Engineer: The target is a BrnT family toxin from Alphaproteobacteria, possibly just one domain of it, and the binder is a nanobody.

Target sequence: MIFEWDANKAQINLEKHGVSFELATLIFEDIDRITVKDTRHDYGEERNIILGQVVGRVLVVVTTERDTTQTIRIISARKANKREGRRYDDR

Starting nanobody: QVQLQESGGGLVQPGGSLRLSCAASGDILRFPLMGWYRQSPGKQRELVATISSRGMIVHVYSVKGRFTISRENAKNAWYLQMNSLKPEDTGVYYCHAIDMSVRESWGQGTQVTVSS

Backbone model:
């Protein structure tokens, strides 16, 4: 898999949420992950909101894929809240 | 605490190849994620590649098709095979690992210089 991200945004995300983007890539190994497409998104890119488990934690990872290169751009990553955790558990 | 040590850096001509090695002081089967980062002069440290404990490989786009990450569990080591090297690949390369408690370990770095 090919990933990219803005290094400054990754550092801000780590400081704010305690989740590194490299750790967030492991969400794609969760075959039970829930993916929701964000249709409110601006032109030129498709955003996905992914709820899945990484090293015993349920995370919410926002990604985009802009073209057919199969490059996944990580926008944000955080721990799931209690409601989101229940949604993952009820899947 | 696991210690990581890089080796295999050096000076190479454009188009050449290098193989970096990261030796761990402990059992790498306990790392969900192992990887390589690099830092070019005047720039931030950036991800190059990772390999998960389940074998998922991640590369950044700039190294696609040129770099290959691998691991050798019996030697507690992982590797970065770098082919078709370009001057923009110049930098200090660091090995990195995340353990089951999501604690990070970093090597001290090895210099890679690609110069004509």
């Amino acid at each position: 898999m090919i990933f990219e991200w803005d290094a400054n945004k990754a550092q801000i995300n780590l400081e704010k949420h305690g989740v590194s983007f490299e750790l967030a890539t492991l969400i794609f190994e969760d075959i039970d992950r829930i993916t929701v497409k964000d249709t409110r998104h601006d032109y030129g890119e498709e955003r996905n909101i992914i709820l899945g488990q990484v090293v015993g934690r349920v995370l919410v990872v926002v990604t985009t894929e802009r073209d057919t290169t199969q490059t996944i751009r990580i926008i944000s990553a955080r721990k799931a809240n209690k409601r989101e955790g229940r949604r993952y558990d009820d899947r | 605490q696991v210690q990581l040590q890089e080796s295999g850096g050096g000076l190479v001509q454009p188009g050449g190849s290098l193989r970096l090695s990261c030796a761990a002081s402990g059992d790498i089967l306990r790392f969900p994620l192992m990887g390589w980062y690099r830092q070019s002069p005047g720039k931030q440290r950036e991800l190059v590649a990772t390999i998960s404990s389940r074998g998922m490989i991640v590369h950044v786009y700039s190294v696609k098709g040129r770099f290959t990450i691998s691991r050798e569990n019996a030697k507690n080591a992982w590797y970065l095979q770098m082919n078709s090297l370009k001057p923009e690949d110049t930098g200090v390369y660091y090995c990195h690992a995340i353990d089951m408690s999501v604690r990070e370990s970093w090597g001290q770095g090895t210099q890679v210089t690609v110069s004509s």

Where is the site?

Analyst: It spans the target's N-terminal strand (Met1 to Phe3), a helix bearing Glu22, Leu23, Thr25, Leu26 and Glu29, and a patch around Val55 and Arg57. Both chains are numbered sequentially, without an antibody scheme. All structures and mutation effects here come from computation, not measurement.

Engineer: What does P32V do in CDR1, where proline rests on target Val55?

Analyst: The predicted effect is positive, making this the best design so far. Valine keeps the same contact, so the contacts don't explain the gain.

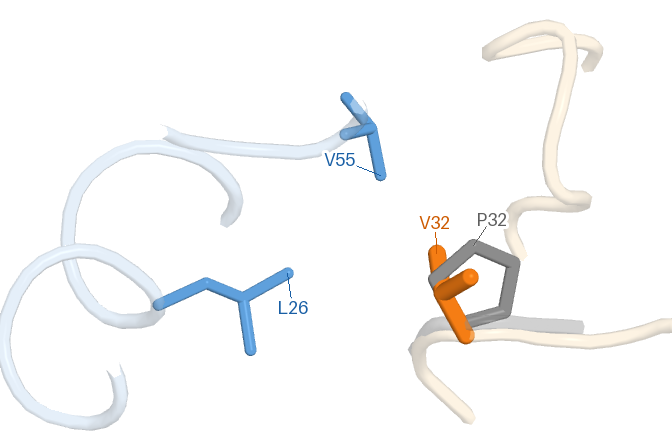
P32V near target Leu26 and Val55, with the old side chain gray, the new one orange and target residues blue. Each close-up shows one of several predicted models, with close polar atoms joined by dashes; the text goes by what most predictions agree on, which may be fewer bonds.

Engineer: Next come S52M, R54Y and I57E in CDR2. Ser52 hydrogen-bonds to target Glu29, Arg54 lies against it, and Ile57 pairs backbones with target Met1.

Analyst: The mutant ranks far lower, with no reliable pose. Methionine cannot replace serine's hydrogen bond, which may matter, but no mutation is isolated.

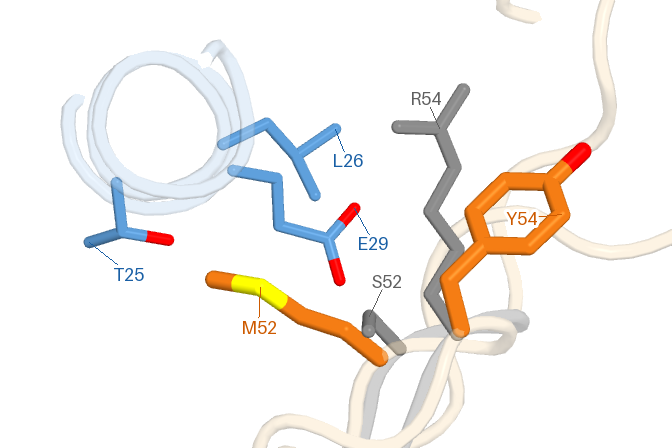
S52M and R54Y with target Thr25, Leu26 and Glu29.

Engineer: And S52D, R54K and I98L? The first two sites meet target Glu29, while Ile98 in CDR3 touches target Leu23.

Analyst: The predicted effect is strongly negative, and the placement is uncertain. Aspartate might repel target Glu29.

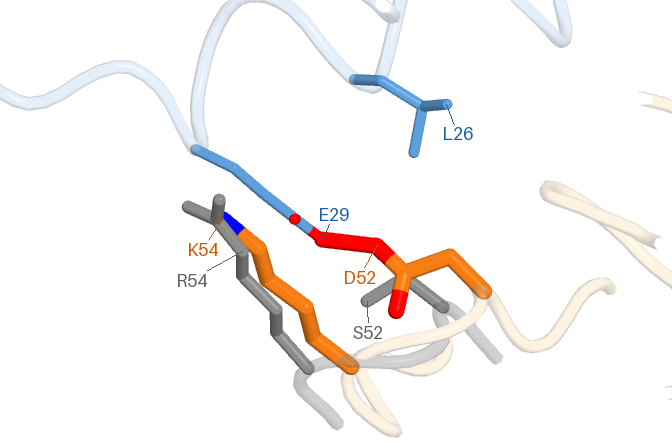
S52D and R54K beside target Leu26 and Glu29.

Engineer: What about S52E, V58I and H59Y? Besides Ser52's bond to target Glu29, Val58 touches target Phe3, and His59 pairs backbones with target Met1 and Phe3.

Analyst: This ranks far lower, again without a dependable pose. All three triple mutants replace Ser52, which casts suspicion on losing it without proving the case.

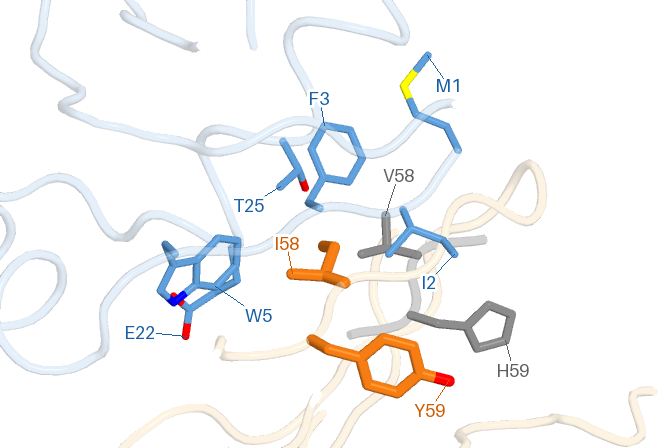
V58I and H59Y near target Met1, Ile2, Phe3, Trp5, Glu22 and Thr25.

Engineer: How does R54W fare alone, replacing the arginine against target Glu29?

Analyst: It ranks lower. Tryptophan still touches that glutamate, but probably suits it less than a positive side chain does.

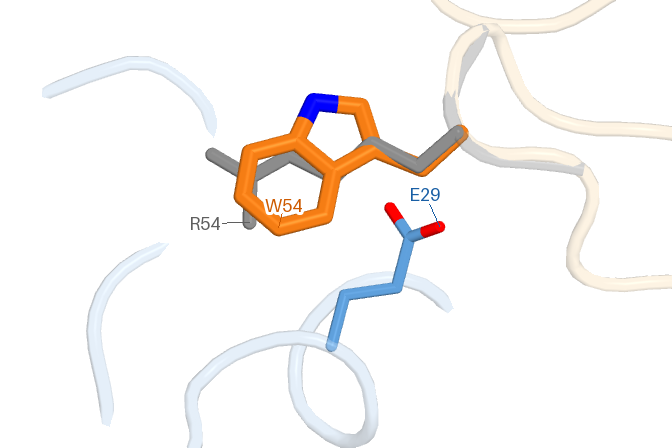
R54W beside target Glu29.

Engineer: Take V32A, R54P and I57E, at residues contacting target Val55, Glu29 and Met1, respectively.

Analyst: The predicted effect is negative. Ala32 only grazes target Leu26 and Val55, Pro54 meets target Glu29 without a charge, and Glu57 keeps the backbone bond. Binder Met100 gains target Val55, while binder Met56 loses target Thr25. Thinner packing and the missing charge may both contribute.

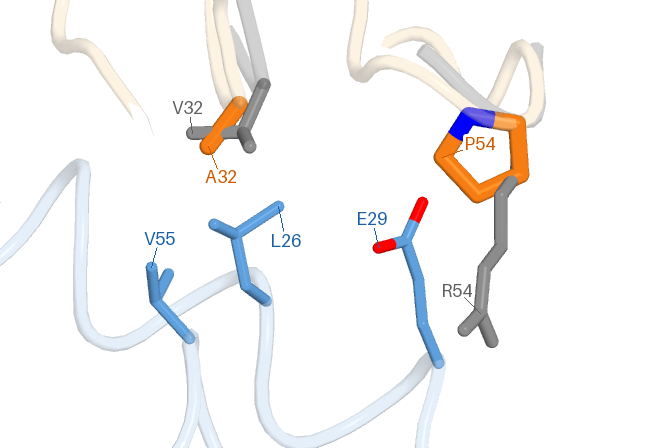
V32A and R54P with target Leu26, Glu29 and Val55.

Engineer: Now V32W, R54N and G55V. Val32 sits on target Val55, Arg54 meets target Glu29, and binder Gly55 just brushes that glutamate.

Analyst: It ranks far lower, and no trustworthy pose emerges. Bulk at position 32, lost charge or a less flexible CDR2 could each be responsible.

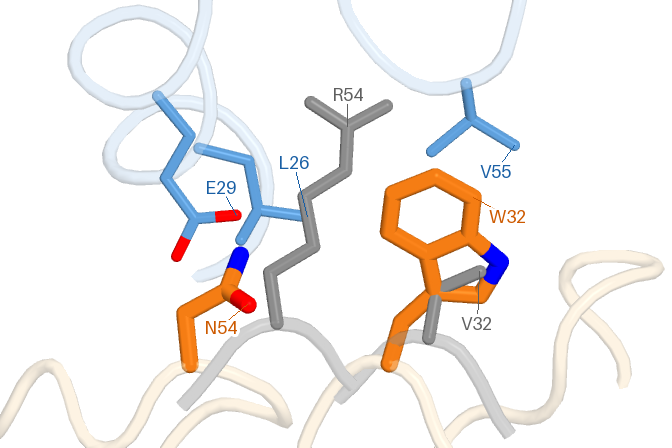
V32W and R54N near target Leu26, Glu29 and Val55.

Engineer: What of V58S with V102Y? Val58 contacts target Phe3, and Val102 in CDR3 skims target Leu23, Val55 and Arg57.

Analyst: This ranks higher and becomes the best design so far. Tyr102 packs against all three and hydrogen-bonds to the backbone of target Val54. Ser58 still touches target Phe3, though binder Met56 loses target Met1. Tyrosine plausibly fills a patch that valine hardly reached, but the serine may contribute too.

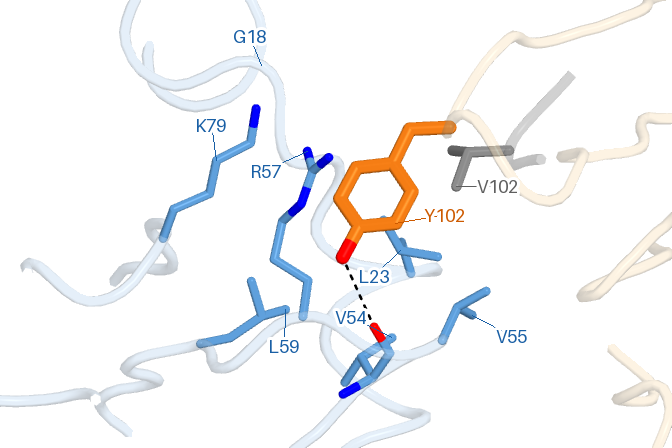
V102Y among target Gly18, Leu23, Val54, Val55, Arg57, Leu59 and Lys79.

Engineer: And S58K, changing that serine against target Phe3?

Analyst: The predicted effect is strongly negative, leaving no convincing pose. A long, charged side chain probably crowds a spot that accommodates serine or valine.

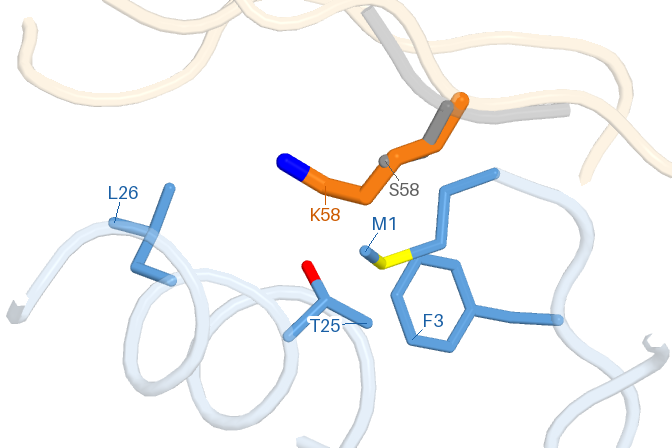
S58K with target Met1, Phe3, Thr25 and Leu26.

Engineer: What does R54K do by itself, at the contact with target Glu29?

Analyst: The ranking is essentially unchanged, so arginine stays. Lysine preserves both contact and charge, which likely makes them interchangeable.

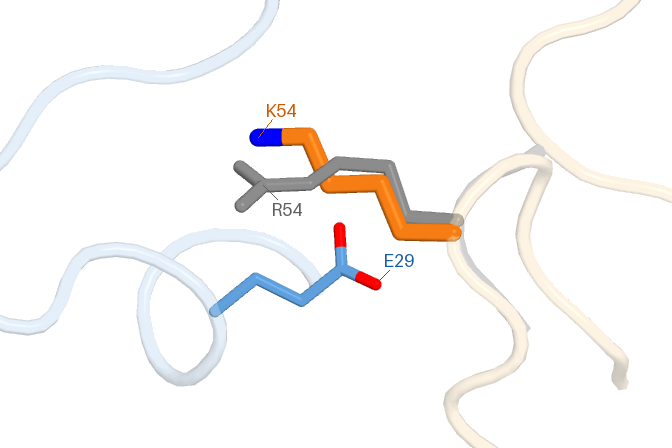
R54K beside target Glu29.

Engineer: Consider I98K and Y102R. Ile98 touches target Glu22 and Leu23; Tyr102 covers target Leu23, Val55 and Arg57 and bonds to target Val54.

Analyst: The mutant ranks far lower. The pose shifts, and Lys98 keeps only target Leu23. Arg102 bonds to target Val55's backbone but sits close to target Arg57, a like charge. Binder Val32 slides from target Val55 to Leu26, and framework contacts rearrange. Positive charges appear ill-suited to this largely hydrophobic patch.

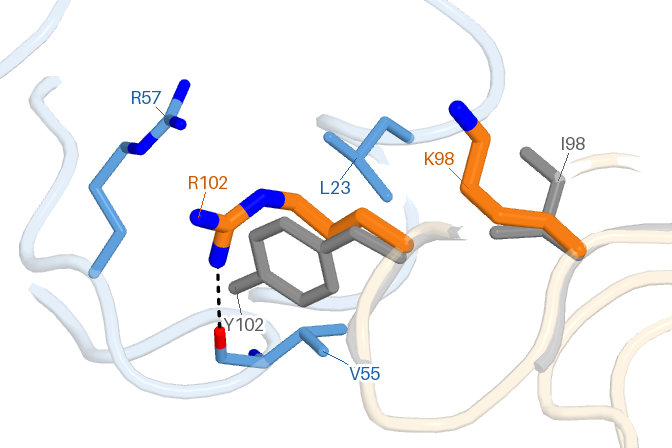
Y102R and I98K near target Leu23, Val55 and Arg57, with the old binder laid onto the new pose.

Engineer: How about L29S, R54K and E104T? Binder Leu29 has no steady contact, Arg54 meets target Glu29, and Glu104 lies near target Glu22.

Analyst: The predicted effect is positive, and all three carry forward into the best design so far. Lys54 keeps its contact, while Ser29 and Thr104 make no steady ones. Since R54K alone is neutral, relief of repulsion between the two glutamates is a plausible cause, though L29S cannot be excluded.

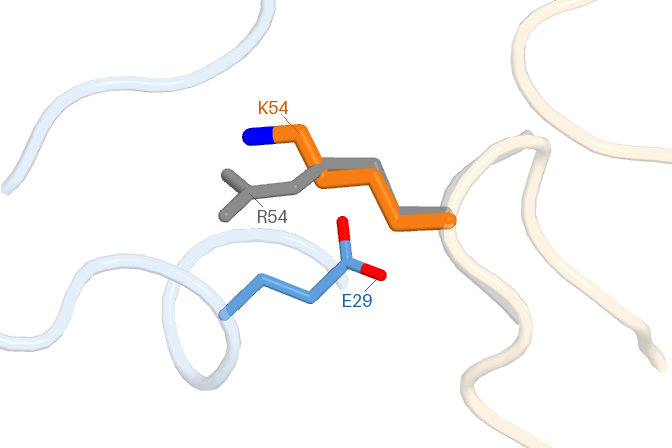
R54K next to target Glu29.

Engineer: Then I98F, where isoleucine rests on target Glu22 and Leu23?

Analyst: It ranks lower. Phenylalanine adds target Ser20, but binder His96 loses its hydrogen bond and packing with target Glu22, and binder Met56 loses target Thr25. The ring seems to gain contact at other residues' expense.

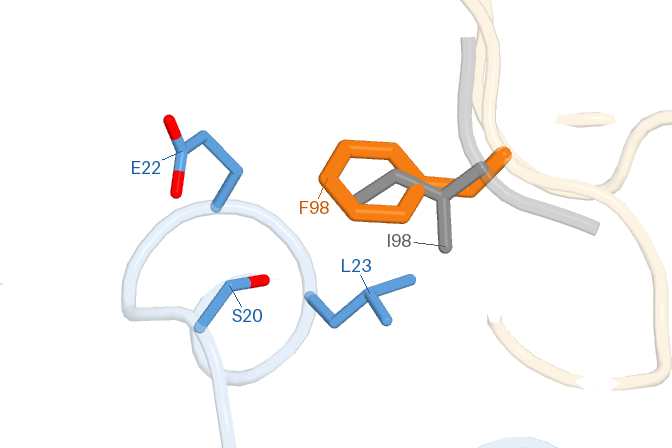
I98F with target Ser20, Glu22 and Leu23.

Engineer: What about M56L, S58R and Y102V? Met56 spans target Thr25, Leu26 and Glu29, Ser58 touches target Phe3, and Tyr102 fills the patch around target Val55.

Analyst: The predicted effect is strongly negative. Leu56 retains only target Glu29, and Val102 only target Arg57. Arg58 gains hydrogen bonds to target Thr25 and a salt bridge to target Glu29, yet binder Ile57 and His59 lose their backbone bonds to target Met1. The new polar contacts apparently cannot offset the lost packing and pairing.

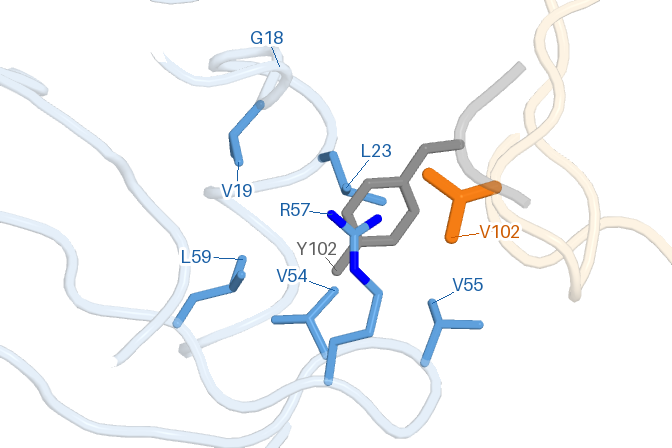
Y102V among target Gly18, Val19, Leu23, Val54, Val55, Arg57 and Leu59.

Engineer: And M56A alone, at the methionine across target Thr25, Leu26 and Glu29?

Analyst: This one ranks lower. Alanine touches only target Glu29, suggesting that methionine's reach across the helix matters.

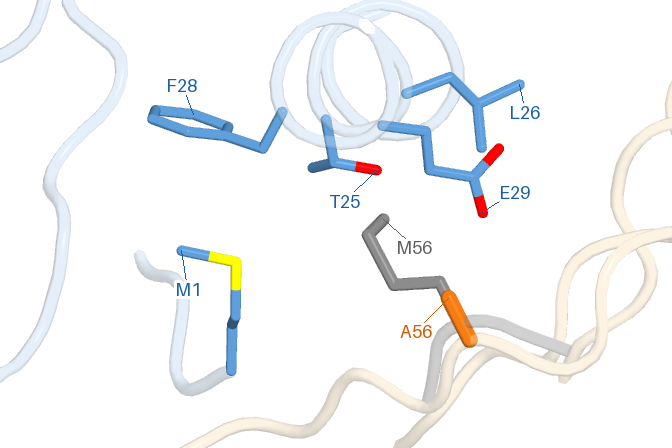
M56A near target Met1, Thr25, Leu26, Phe28 and Glu29.

Engineer: Take S52N, M56Y and I57M. Ser52 bonds to target Glu29, Met56 lies across the target helix, and Ile57 pairs with target Met1.

Analyst: It ranks far lower. Asn52 keeps the hydrogen bond, but Tyr56 leaves the helix for target Met1 and Phe3. Met57 pairs backbones with both, while binder His59 loses its bond to target Met1, and binder Tyr61 and His96 lose packing on target Thr69 and Glu22, respectively. Lost helix packing and altered strand pairing may share the blame.

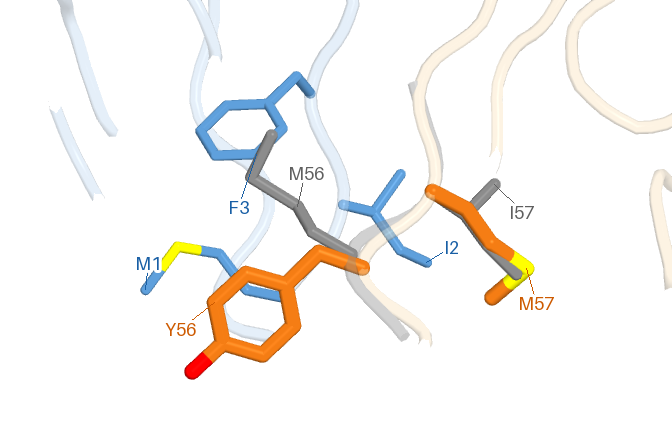
M56Y and I57M near target Met1, Ile2 and Phe3, with the old binder laid onto the new pose.

Engineer: Which design is best overall?

Analyst: The one carrying L29S, P32V, R54K, V58S, V102Y and E104T. It ranks far higher than the start, with a confidently predicted interface.

Final nanobody: QVQLQESGGGLVQPGGSLRLSCAASGDISRFVLMGWYRQSPGKQRELVATISSKGMISHVYSVKGRFTISRENAKNAWYLQMNSLKPEDTGVYYCHAIDMSYRTSWGQGTQVTVSS

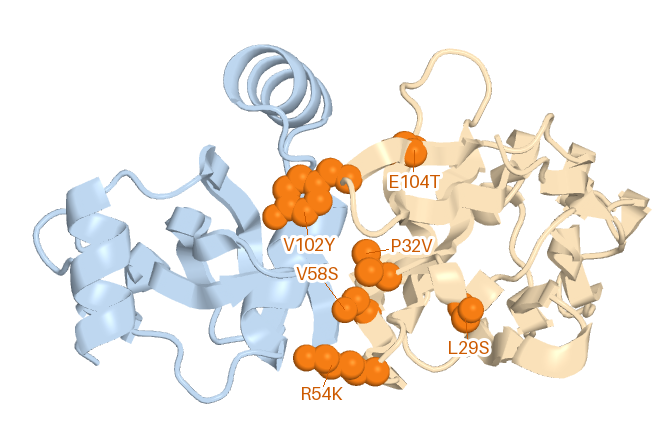
The whole final complex, with the target pale blue, the binder pale orange and side chains that differ from the start as orange spheres.

Engineer: So what does this target want from a binder?

Analyst: The predictions favor backbone pairing from binder residues 57 and 59 to the target's N-terminal strand, with a compact side chain at 58. Around target Glu29, they favor serine at 52, arginine or lysine at 54, and methionine at 56 reaching target Thr25 and Leu26. Target Glu22 takes hydrogen bonds from binder Tyr37 and His96. The patch at target Leu23, Val55 and Arg57 suits valine at 32, isoleucine at 98 and tyrosine at 102.

They disfavor a long, charged residue at 58, a ring at 98 and trimming Met56. Less certainly, since those mutations come in groups, they argue against acids at 52 or 104 and positive charges at 98 or 102.